The target was the energy transducer TonB from Gemmatimonas sp.

Target sequence: MPDERPQMLNDDLPFRYPVAMYQRKVQGNVILRLFVDADGRVVPDSIRIAEPSGHAALDSAALAGASQLRFRPARLRGTPMAVVLRYPVHFRHPQGAPLPADSL

Starting nanobody, numbered sequentially along the chain: QVQLQESGGGLVQAGGSLRLSCAASGSVSELNPMGWYRQAPGKQREFVAISYGRSNIYAGSVKGRFTISRDNAKNTVYLQMNSLEPEDTAVYYCNVIDEYGHYWGQGTQVTVSA

Folding the sequences together gives this model.
Amino acid sequence: MPDERPQMLNDDLPFRYPVAMYQRKVQGNVILRLFVDADGRVVPDSIRIAEPSGHAALDSAALAGASQLRFRPARLRGTPMAVVLRYPVHFRHPQGAPLPADSL
Amino acid sequence: QVQLQESGGGLVQAGGSLRLSCAASGSVSELNPMGWYRQAPGKQREFVAISYGRSNIYAGSVKGRFTISRDNAKNTVYLQMNSLEPEDTAVYYCNVIDEYGHYWGQGTQVTVSA
């Protein structure tokens, strides 16, 4: 079991809100399943949707951005280690109603 | 609820080859990364190779000499080790990863003599 969780290193999240979805104020959460290696890199062929948003365009946007994520890797007693990680991607519109998961 | 069974270790002369196998049973599917780590006496366990989907990832010290492959129908991972050097002497551990952590086999000894 790792004793240090992976930490995302990106200055900006690499997920682009699809223009058509944004204009329609369509919101959602996409839960990705990622394999993050011991160097902190997402393995691109490993990217999966664990929980879809219900909107194909949002799901596709999450998949497209996931390979650009970079992490400080997980560690066990200082040793870097690979992990499988559930990673939430939130698509939120400023004028949209809160989603149930957001109130956590 | 993951059980791992390694086989294929042994004693080999430098320059030789070995093929390791690891069969996984229990809650394992093609969605779980599977691979190999090794631990030499007096050293920390170190990454060797891992297979997930169409991706195979290798430690720099074994690239070009070791090949990982996987049979998803059998939940079995293989490590073909060629051009073995005395530095490759270690206990080799099969590894499976899920969202809860790492699962390990008991290990198989690989000894490479000069």
């Amino acid at each position: 079991m790792p004793d240090e969780r992976p930490q995302m290193l990106n200055d900006d999240l690499p997920f682009r809100y699809p223009v058509a979805m944004y204009q329609r104020k369509v919101q959602g959460n996409v839960i990705l399943r990622l394999f993050v290696d011991a160097d902190g890199r997402v393995v691109p062929d490993s990217i999966r949707i664990a929980e879809p948003s219900g909107h194909a365009a949002l799901d596709s946007a999450a998949l497209a951005g996931a390979s650009q994520l970079r992490f400080r890797p997980a560690r066990l007693r200082g040793t870097p280690m690979a992990v499988v990680l559930r990673y939430p991607v939130h698509f939120r519109h400023p004028q949209g109603a809160p989603l149930p998961a957001d109130s956590l | 609820q993951v059980q791992l069974q390694e086989s294929g270790g042994g004693l080999v002369q430098a320059g030789g080859s070995l093929r390791l196998s690891c069969a996984a049973s229990g809650s394992v599917s093609e969605l779980n990364p599977m691979g190999w780590y090794r631990q030499a006496p007096g050293k920390q366990r170190e990454f060797v190779a891992i297979s997930y989907g169409r991706s195979n990832i290798y430690a720099g010290s074994v690239k070009g000499r070791f090949t990982i492959s996987r049979d998803n129908a059998k939940n079995t991972v293989y490590l073909q080790m060629n051009s073995l050097e005395p530095e490759d002497t270690a206990v080799y551990y099969c590894n499976v990863i899920d969202e809860y952590g790492h699962y390990w086999g008991q290990g198989t000894q690989v000894t490479v003599s000069a």

All structures and binding changes described here were computational predictions, not experimental observations.

## Step 1: D98L

What D98L did, basically, was reduce predicted binding. The binder's D98, in CDR3, had only grazed the target's V84, and with leucine there the model could not place the nanobody reliably. So marginal a contact hardly explained the loss; a large, greasy side chain may have disturbed the loop itself. The starting design remained the parent sequence, the best so far and the basis for the next comparison.

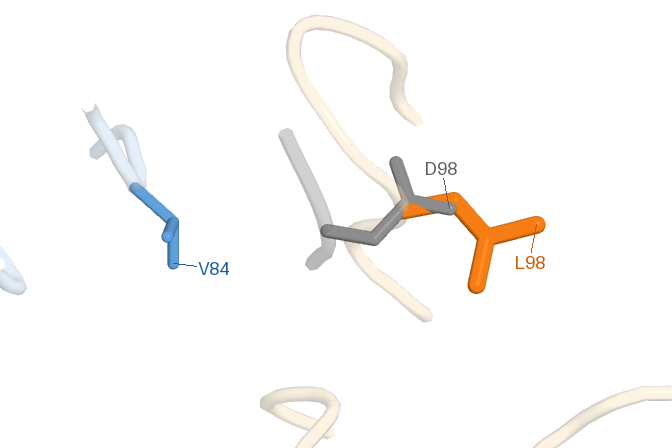
D98L near V84, with the old side chain in gray, the new one in orange and the target's residues in blue. These views use one predicted model apiece and draw its polar contacts as dashes; only those that persist from model to model count as bonds in the text.

## Step 2: D98G

Under D98G, the predicted affinity moved downward. Glycine removed the side chain that had brushed the target's V84, and no dependable binding geometry emerged. Bulk could not be blamed this time, but glycine frees the backbone and may have left CDR3 too flexible. The substitution was dropped.

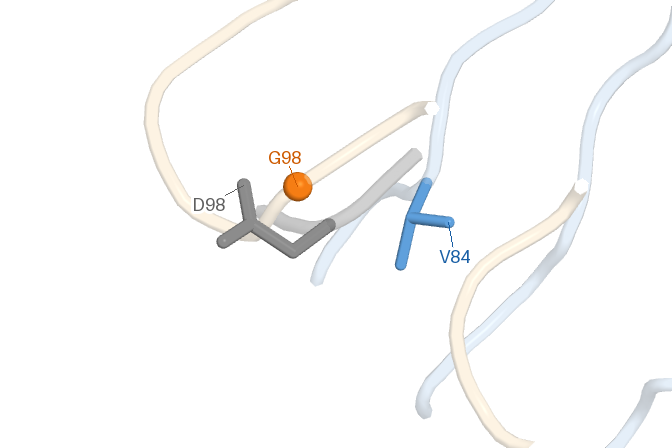
D98G and the target's V84.

## Step 3: I50T

Adding I50T to the binder made essentially no difference to computed binding. In CDR2, threonine lay against the target's F35 just as isoleucine had, so a smaller, more polar branched residue could apparently serve there.

Elsewhere, the binder's Y37 and W104 reached the target's M81, and its Q44 hydrogen-bonded to the backbone of the target's R77. The binder's Y52 lost its hydrogen bond to the target's S46 backbone. With no net gain, the parent sequence stood.

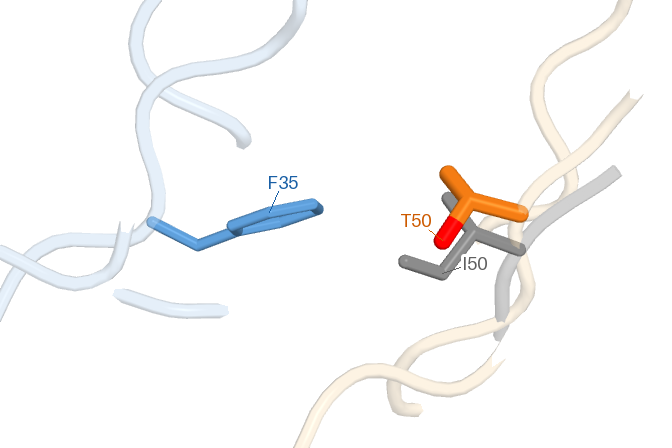
I50T and the target's F35.

## Step 4: R54K

Incorporating R54K did not appreciably alter predicted affinity. Arginine at this CDR2 position had only skimmed the target's D45, and lysine did the same. Both are long and positively charged, and neither formed a salt bridge with the aspartate, so little seemed to be at stake. Arginine was retained.

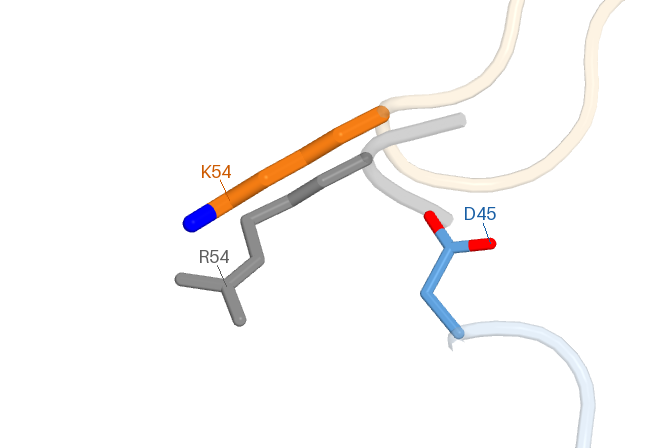
R54K and the target's D45.

## Step 5: E99Y

The modelled grip of the E99Y variant on the target loosened. The binder's E99, in CDR3, had formed a salt bridge with the target's R33 while resting against R33, V84 and R86. The tyrosine variant had no trustworthy placement. A neutral ring was probably a poor exchange for a carboxylate beside two arginines, and the parent sequence kept E99.

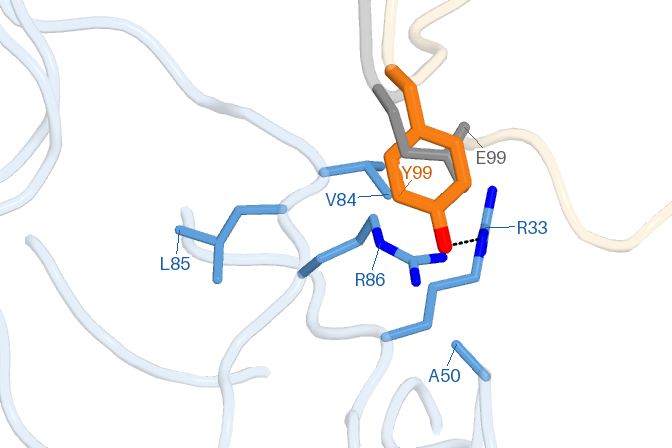
E99Y with the target's R33, A50, V84, L85 and R86.

## Step 6: N32Q+S55Q+I57P

With N32Q+S55Q+I57P installed, the nanobody was predicted to be an inferior binder. In CDR1, N32 had lightly touched the target's R33. In CDR2, S55 had hydrogen-bonded to the target's D45, and I57 had skirted its F35, D37 and V43.

The variant's position on the target was uncertain. Glutamine may have been too long to reproduce the serine's bond, or proline may have strained the backbone, but the three effects could not be separated. None was carried forward.

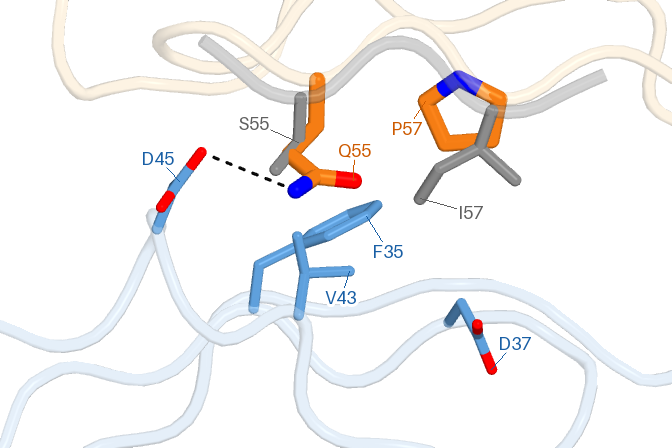
S55Q and I57P with the target's F35, D37, V43 and D45.

## Step 7: E99M

What E99M did was reduce computed binding. Methionine is flexible and close to glutamate in size, so it might have preserved the packing against the target's V84 and R86, but it could not form the salt bridge to R33. The model found no convincing complex. Together with the tyrosine result, this suggested that the negative charge was what mattered, and E99 stayed.

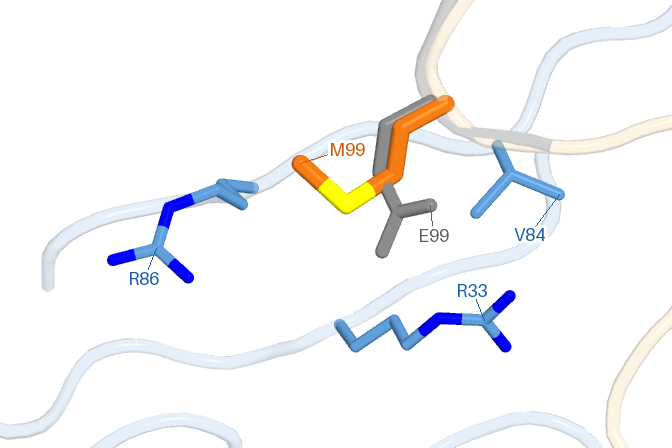
E99M with the target's R33, V84 and R86.

## Step 8: D98E

Under D98E, the binder's expected affinity fell. Glutamate kept the charge and added just one methylene, yet the model could not settle on a binding arrangement. The aspartate's faint contact with the target's V84 again offered no explanation. Charge alone was evidently insufficient, and I suspected that CDR3 preferred a short polar side chain here. The parent sequence was unchanged.

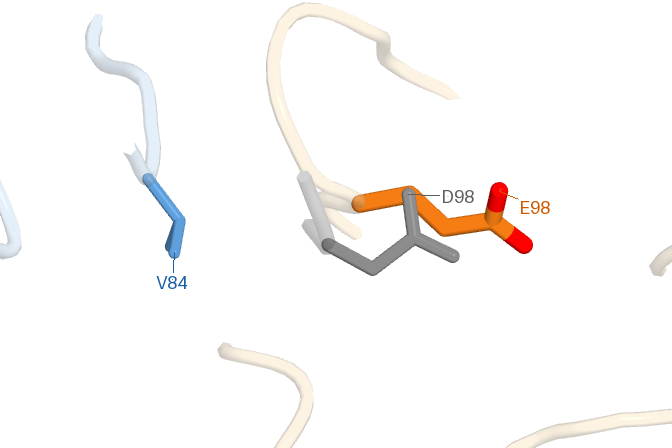
D98E and the target's V84.

## Step 9: L31M

Adding L31M left predicted binding about the same. The binder's L31, in CDR1, had hydrogen-bonded through its backbone to the target's R33. Methionine kept that bond and also lay against the target's R33 and R48. The extra packing brought no clear benefit, perhaps because mobile arginine side chains make a poor hydrophobic seat. Leucine stayed.

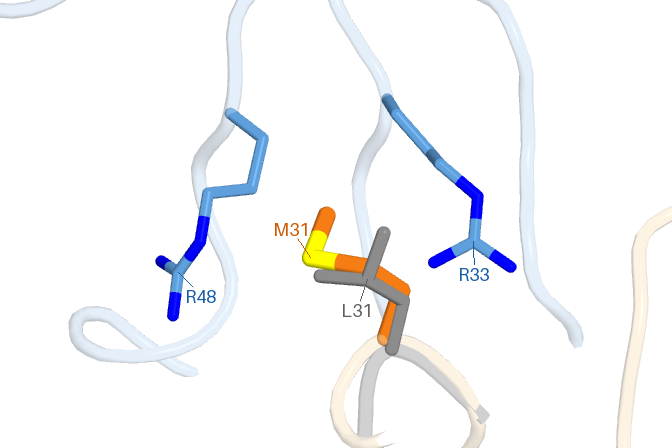
L31M with the target's R33 and R48.

## Step 10: P33L

Incorporating P33L boosted predicted affinity. The binder's proline, in CDR1, had sat against the target's F35 and V84, whereas leucine met F35 and A82. Its longer hydrocarbon side chain plausibly fitted this nonpolar stretch better.

The surrounding interface shifted too. In the binder's framework, Y37 gained packing against the target's M81 and a hydrogen bond to the A82 backbone, while Q44 bonded to the target's R77 backbone. The binder's I50 left F35, its I97 left the target's V83, and its Y52 lost the bond to the target's S46 backbone. Similar framework contacts had appeared with I50T to no advantage, so they were unlikely to be the whole explanation. The P33L variant became the parent sequence.

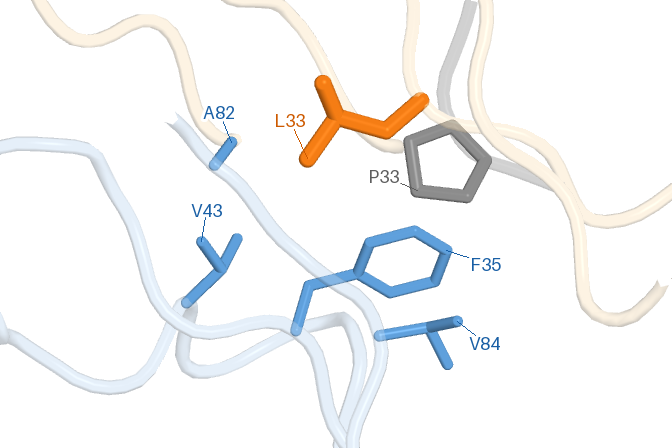
P33L with the target's F35, V43, A82 and V84.

## Step 11: H102F

The computed grip of the H102F variant neither tightened nor loosened appreciably. In the new parent sequence, this CDR3 histidine lay against the target's M1, P2 and V83. Phenylalanine kept those neighbours and added M81, while the binder's Y52 lost its hydrogen bond to the target's R33. Either ring seemed acceptable against this nonpolar surface, and histidine was retained.

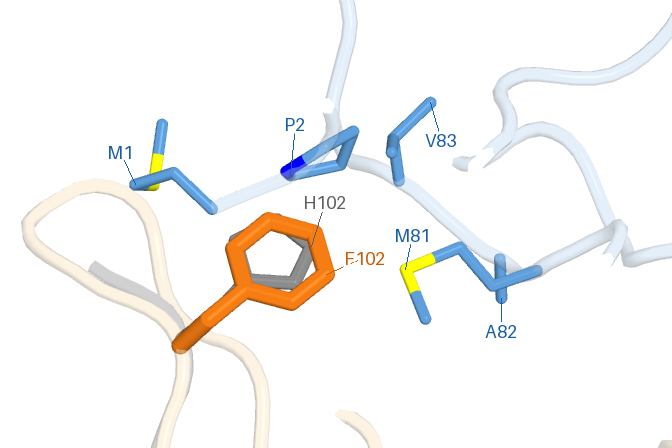
H102F with the target's M1, P2, M81, A82 and V83.

## Step 12: I50M+Y52L+R54H

With I50M+Y52L+R54H installed, the nanobody was modelled as a far inferior binder. All three substitutions fell in CDR2. I50 had contacted the target's D37 and A82, and the backbone of R54 had hydrogen-bonded to the target's D45. The binder's Y52 had spread across F35, V43, D45 and S46 and bonded to R33.

The variant could not be positioned with confidence. Losing the broad aromatic ring at position 52 was a plausible cause, though it was not tested alone. The set was discarded.

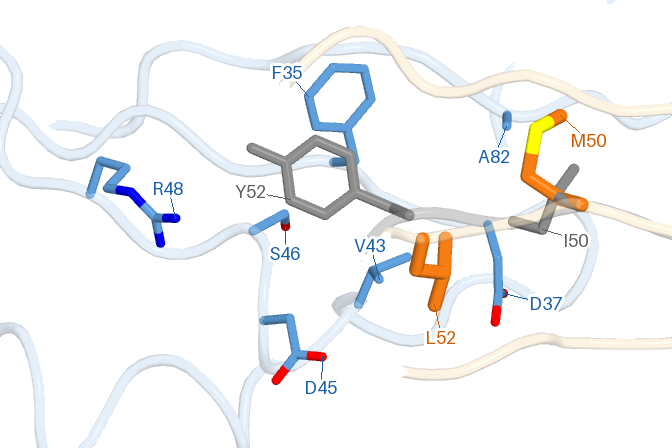
Y52L and I50M laid onto the parent sequence's pose, with the target's F35, D37, V43, D45, S46, R48 and A82.

## Step 13: L33N+S55R+I97V

What L33N+S55R+I97V did was sharply reduce predicted binding. The binder's L33 and its CDR3 residue I97 had both leaned on the target's F35 and A82, while its S55 had held the target's D45 through backbone and side-chain hydrogen bonds.

No reliable complex was obtained. Asparagine put a polar amide against a nonpolar patch, valine shortened the other residue covering it, and arginine replaced a compact hydroxyl with a long chain. Any of these could have hurt, and none was kept.

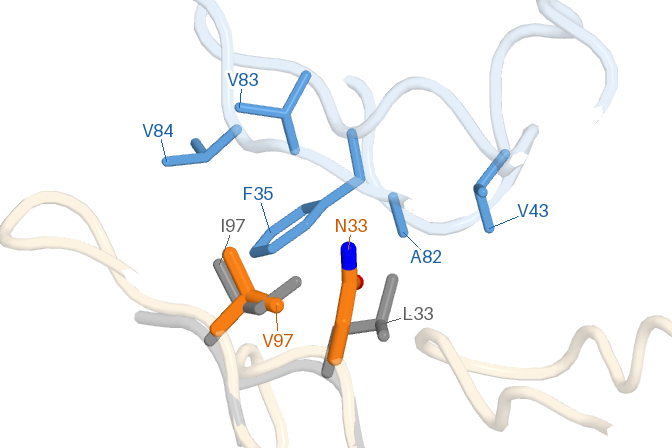
I97V and L33N laid onto the parent sequence's pose, with the target's F35, V43, A82, V83 and V84.

## Step 14: S55H

Under S55H, the predicted affinity dropped steeply. Serine had been hydrogen-bonded to the target's D45, and with histidine the binding geometry became uncertain. Histidine can also donate a hydrogen bond, so its size and shape were the likelier problem. This fitted the earlier glutamine and arginine variants, although those had carried other substitutions. The parent sequence kept S55.

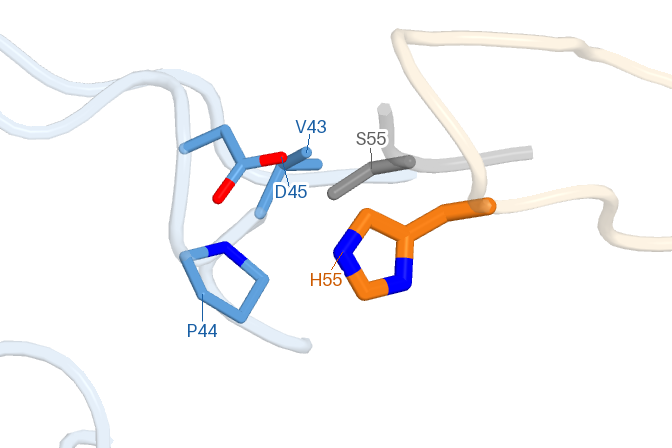
S55H with the target's V43, P44 and D45.

## Step 15: Y52F

Adding Y52F was predicted to make binding much tighter. Removing the hydroxyl cost this CDR2 residue its hydrogen bond to the target's R33, and the contact with V43 also went, but the ring stayed against the target's F35, D45 and S46. The binder's S55 gained a hydrogen bond to the D45 backbone, and its H102 exchanged the target's M1 for M81.

My reading was that the ring did the useful work. A hydroxyl must shed water to enter an interface, and its bond may not have repaid that cost; without it, CDR2 may also have seated better against D45. This variant, carrying P33L+Y52F, became the parent sequence.

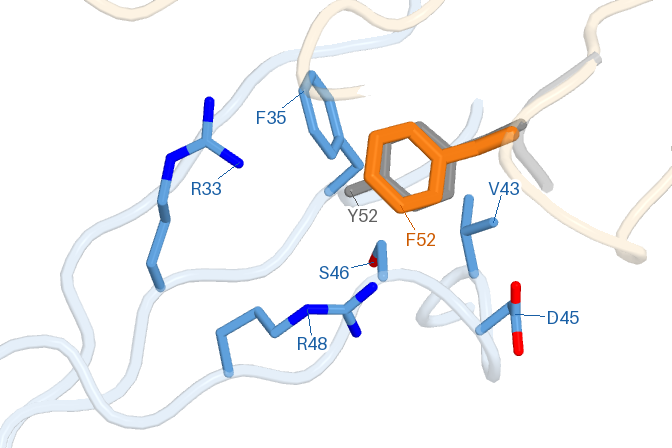
Y52F with the target's R33, F35, V43, D45, S46 and R48.

## Step 16: N32L

Incorporating N32L greatly reduced computed affinity. The binder's N32 had only brushed the target's F35, and leucine made no persistent contact at all, so the effect looked indirect.

The neighbouring L31 lost its backbone hydrogen bond to the target's R33 and instead rested against R33 and R48. In CDR2, F52 gained the target's V43 as I57 lost it, and S55 lost its bond to the target's D45 backbone. A larger hydrophobic residue may have reshaped CDR1 and unsettled the adjacent loop. The substitution was dropped.

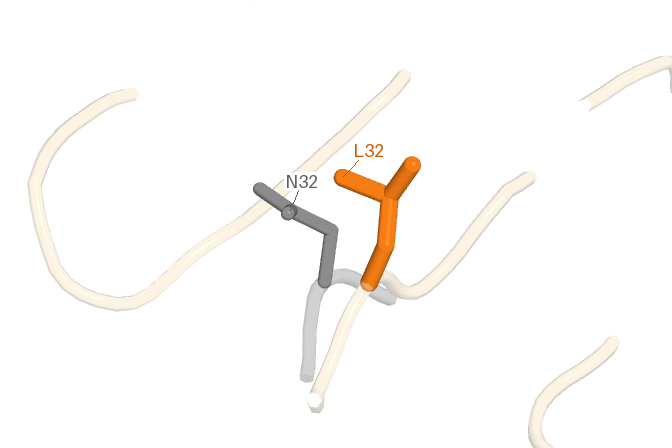
N32L, with no target residue close enough to be drawn.

## Step 17: N32T+D98T+E99D

The predicted grip of the N32T+D98T+E99D variant tightened. The binder's T32 made no lasting contact, where asparagine had grazed the target's F35, and T98 touched the target's V84 as lightly as aspartate had. D99 gave up the glutamate's packing against the target's R33 but preserved the salt bridge, consistent with charge being the key property there.

These contacts did not explain the gain, and no single substitution could take the credit. Threonine, being short, polar and branched, may have supported the loops where other replacements had not. Position 98 evidently did not require a charge in this combination. All three substitutions were carried forward.

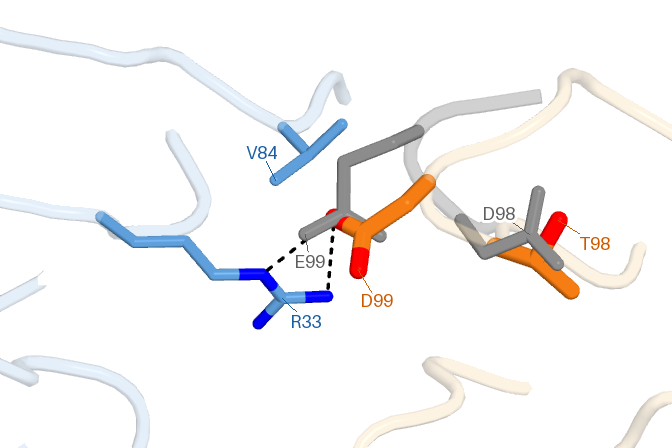
E99D and D98T with the target's R33 and V84.

## The resulting design and what the predictions favored

The best design overall carried N32T+P33L+Y52F+D98T+E99D. It was predicted to bind far better than the starting nanobody, with a confidently modelled interface.

Final sequence: QVQLQESGGGLVQAGGSLRLSCAASGSVSELTLMGWYRQAPGKQREFVAISFGRSNIYAGSVKGRFTISRDNAKNTVYLQMNSLEPEDTAVYYCNVITDYGHYWGQGTQVTVSA

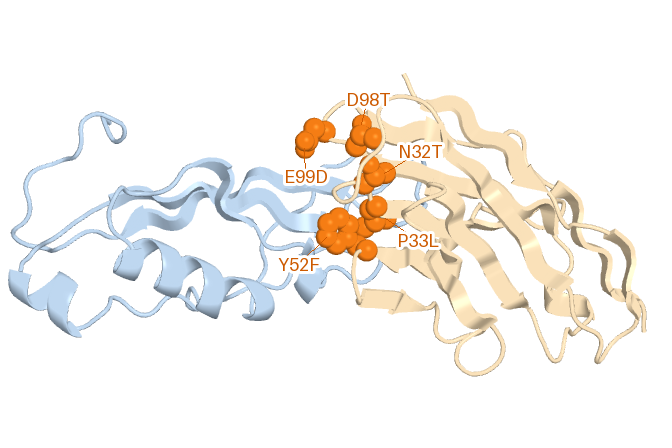
The whole final complex, with the target in pale blue, the binder in pale orange and the side chains that differ from the start as orange spheres.

The predictions favored hydrophobic cover for the target's F35 and A82, supplied by the binder's L33 and I97, together with an aromatic ring at binder position 52 against F35, D45 and S46. Phenylalanine suited that site much better than tyrosine. Around this core, the binder's I50 and I57 met the target's D37, while its Y37, H102 and W104 gathered around the target's M81.

Two polar sites flanked the core. The target's R33 called for an acidic residue at binder position 99 and also bonded to the backbone of L31. The target's D45 was held by the binder's R54 backbone and by S55, where the small serine fared best. Binder positions 32 and 98 hardly met the target, yet were sensitive and appeared to want short polar side chains.

The predictions argued against neutral replacements at binder position 99, larger residues at 55, leucine at 32, and leucine, glycine or glutamate at 98. They also gave little reason to pursue the conservative changes or extra packing tried singly at 31, 50, 54 and 102.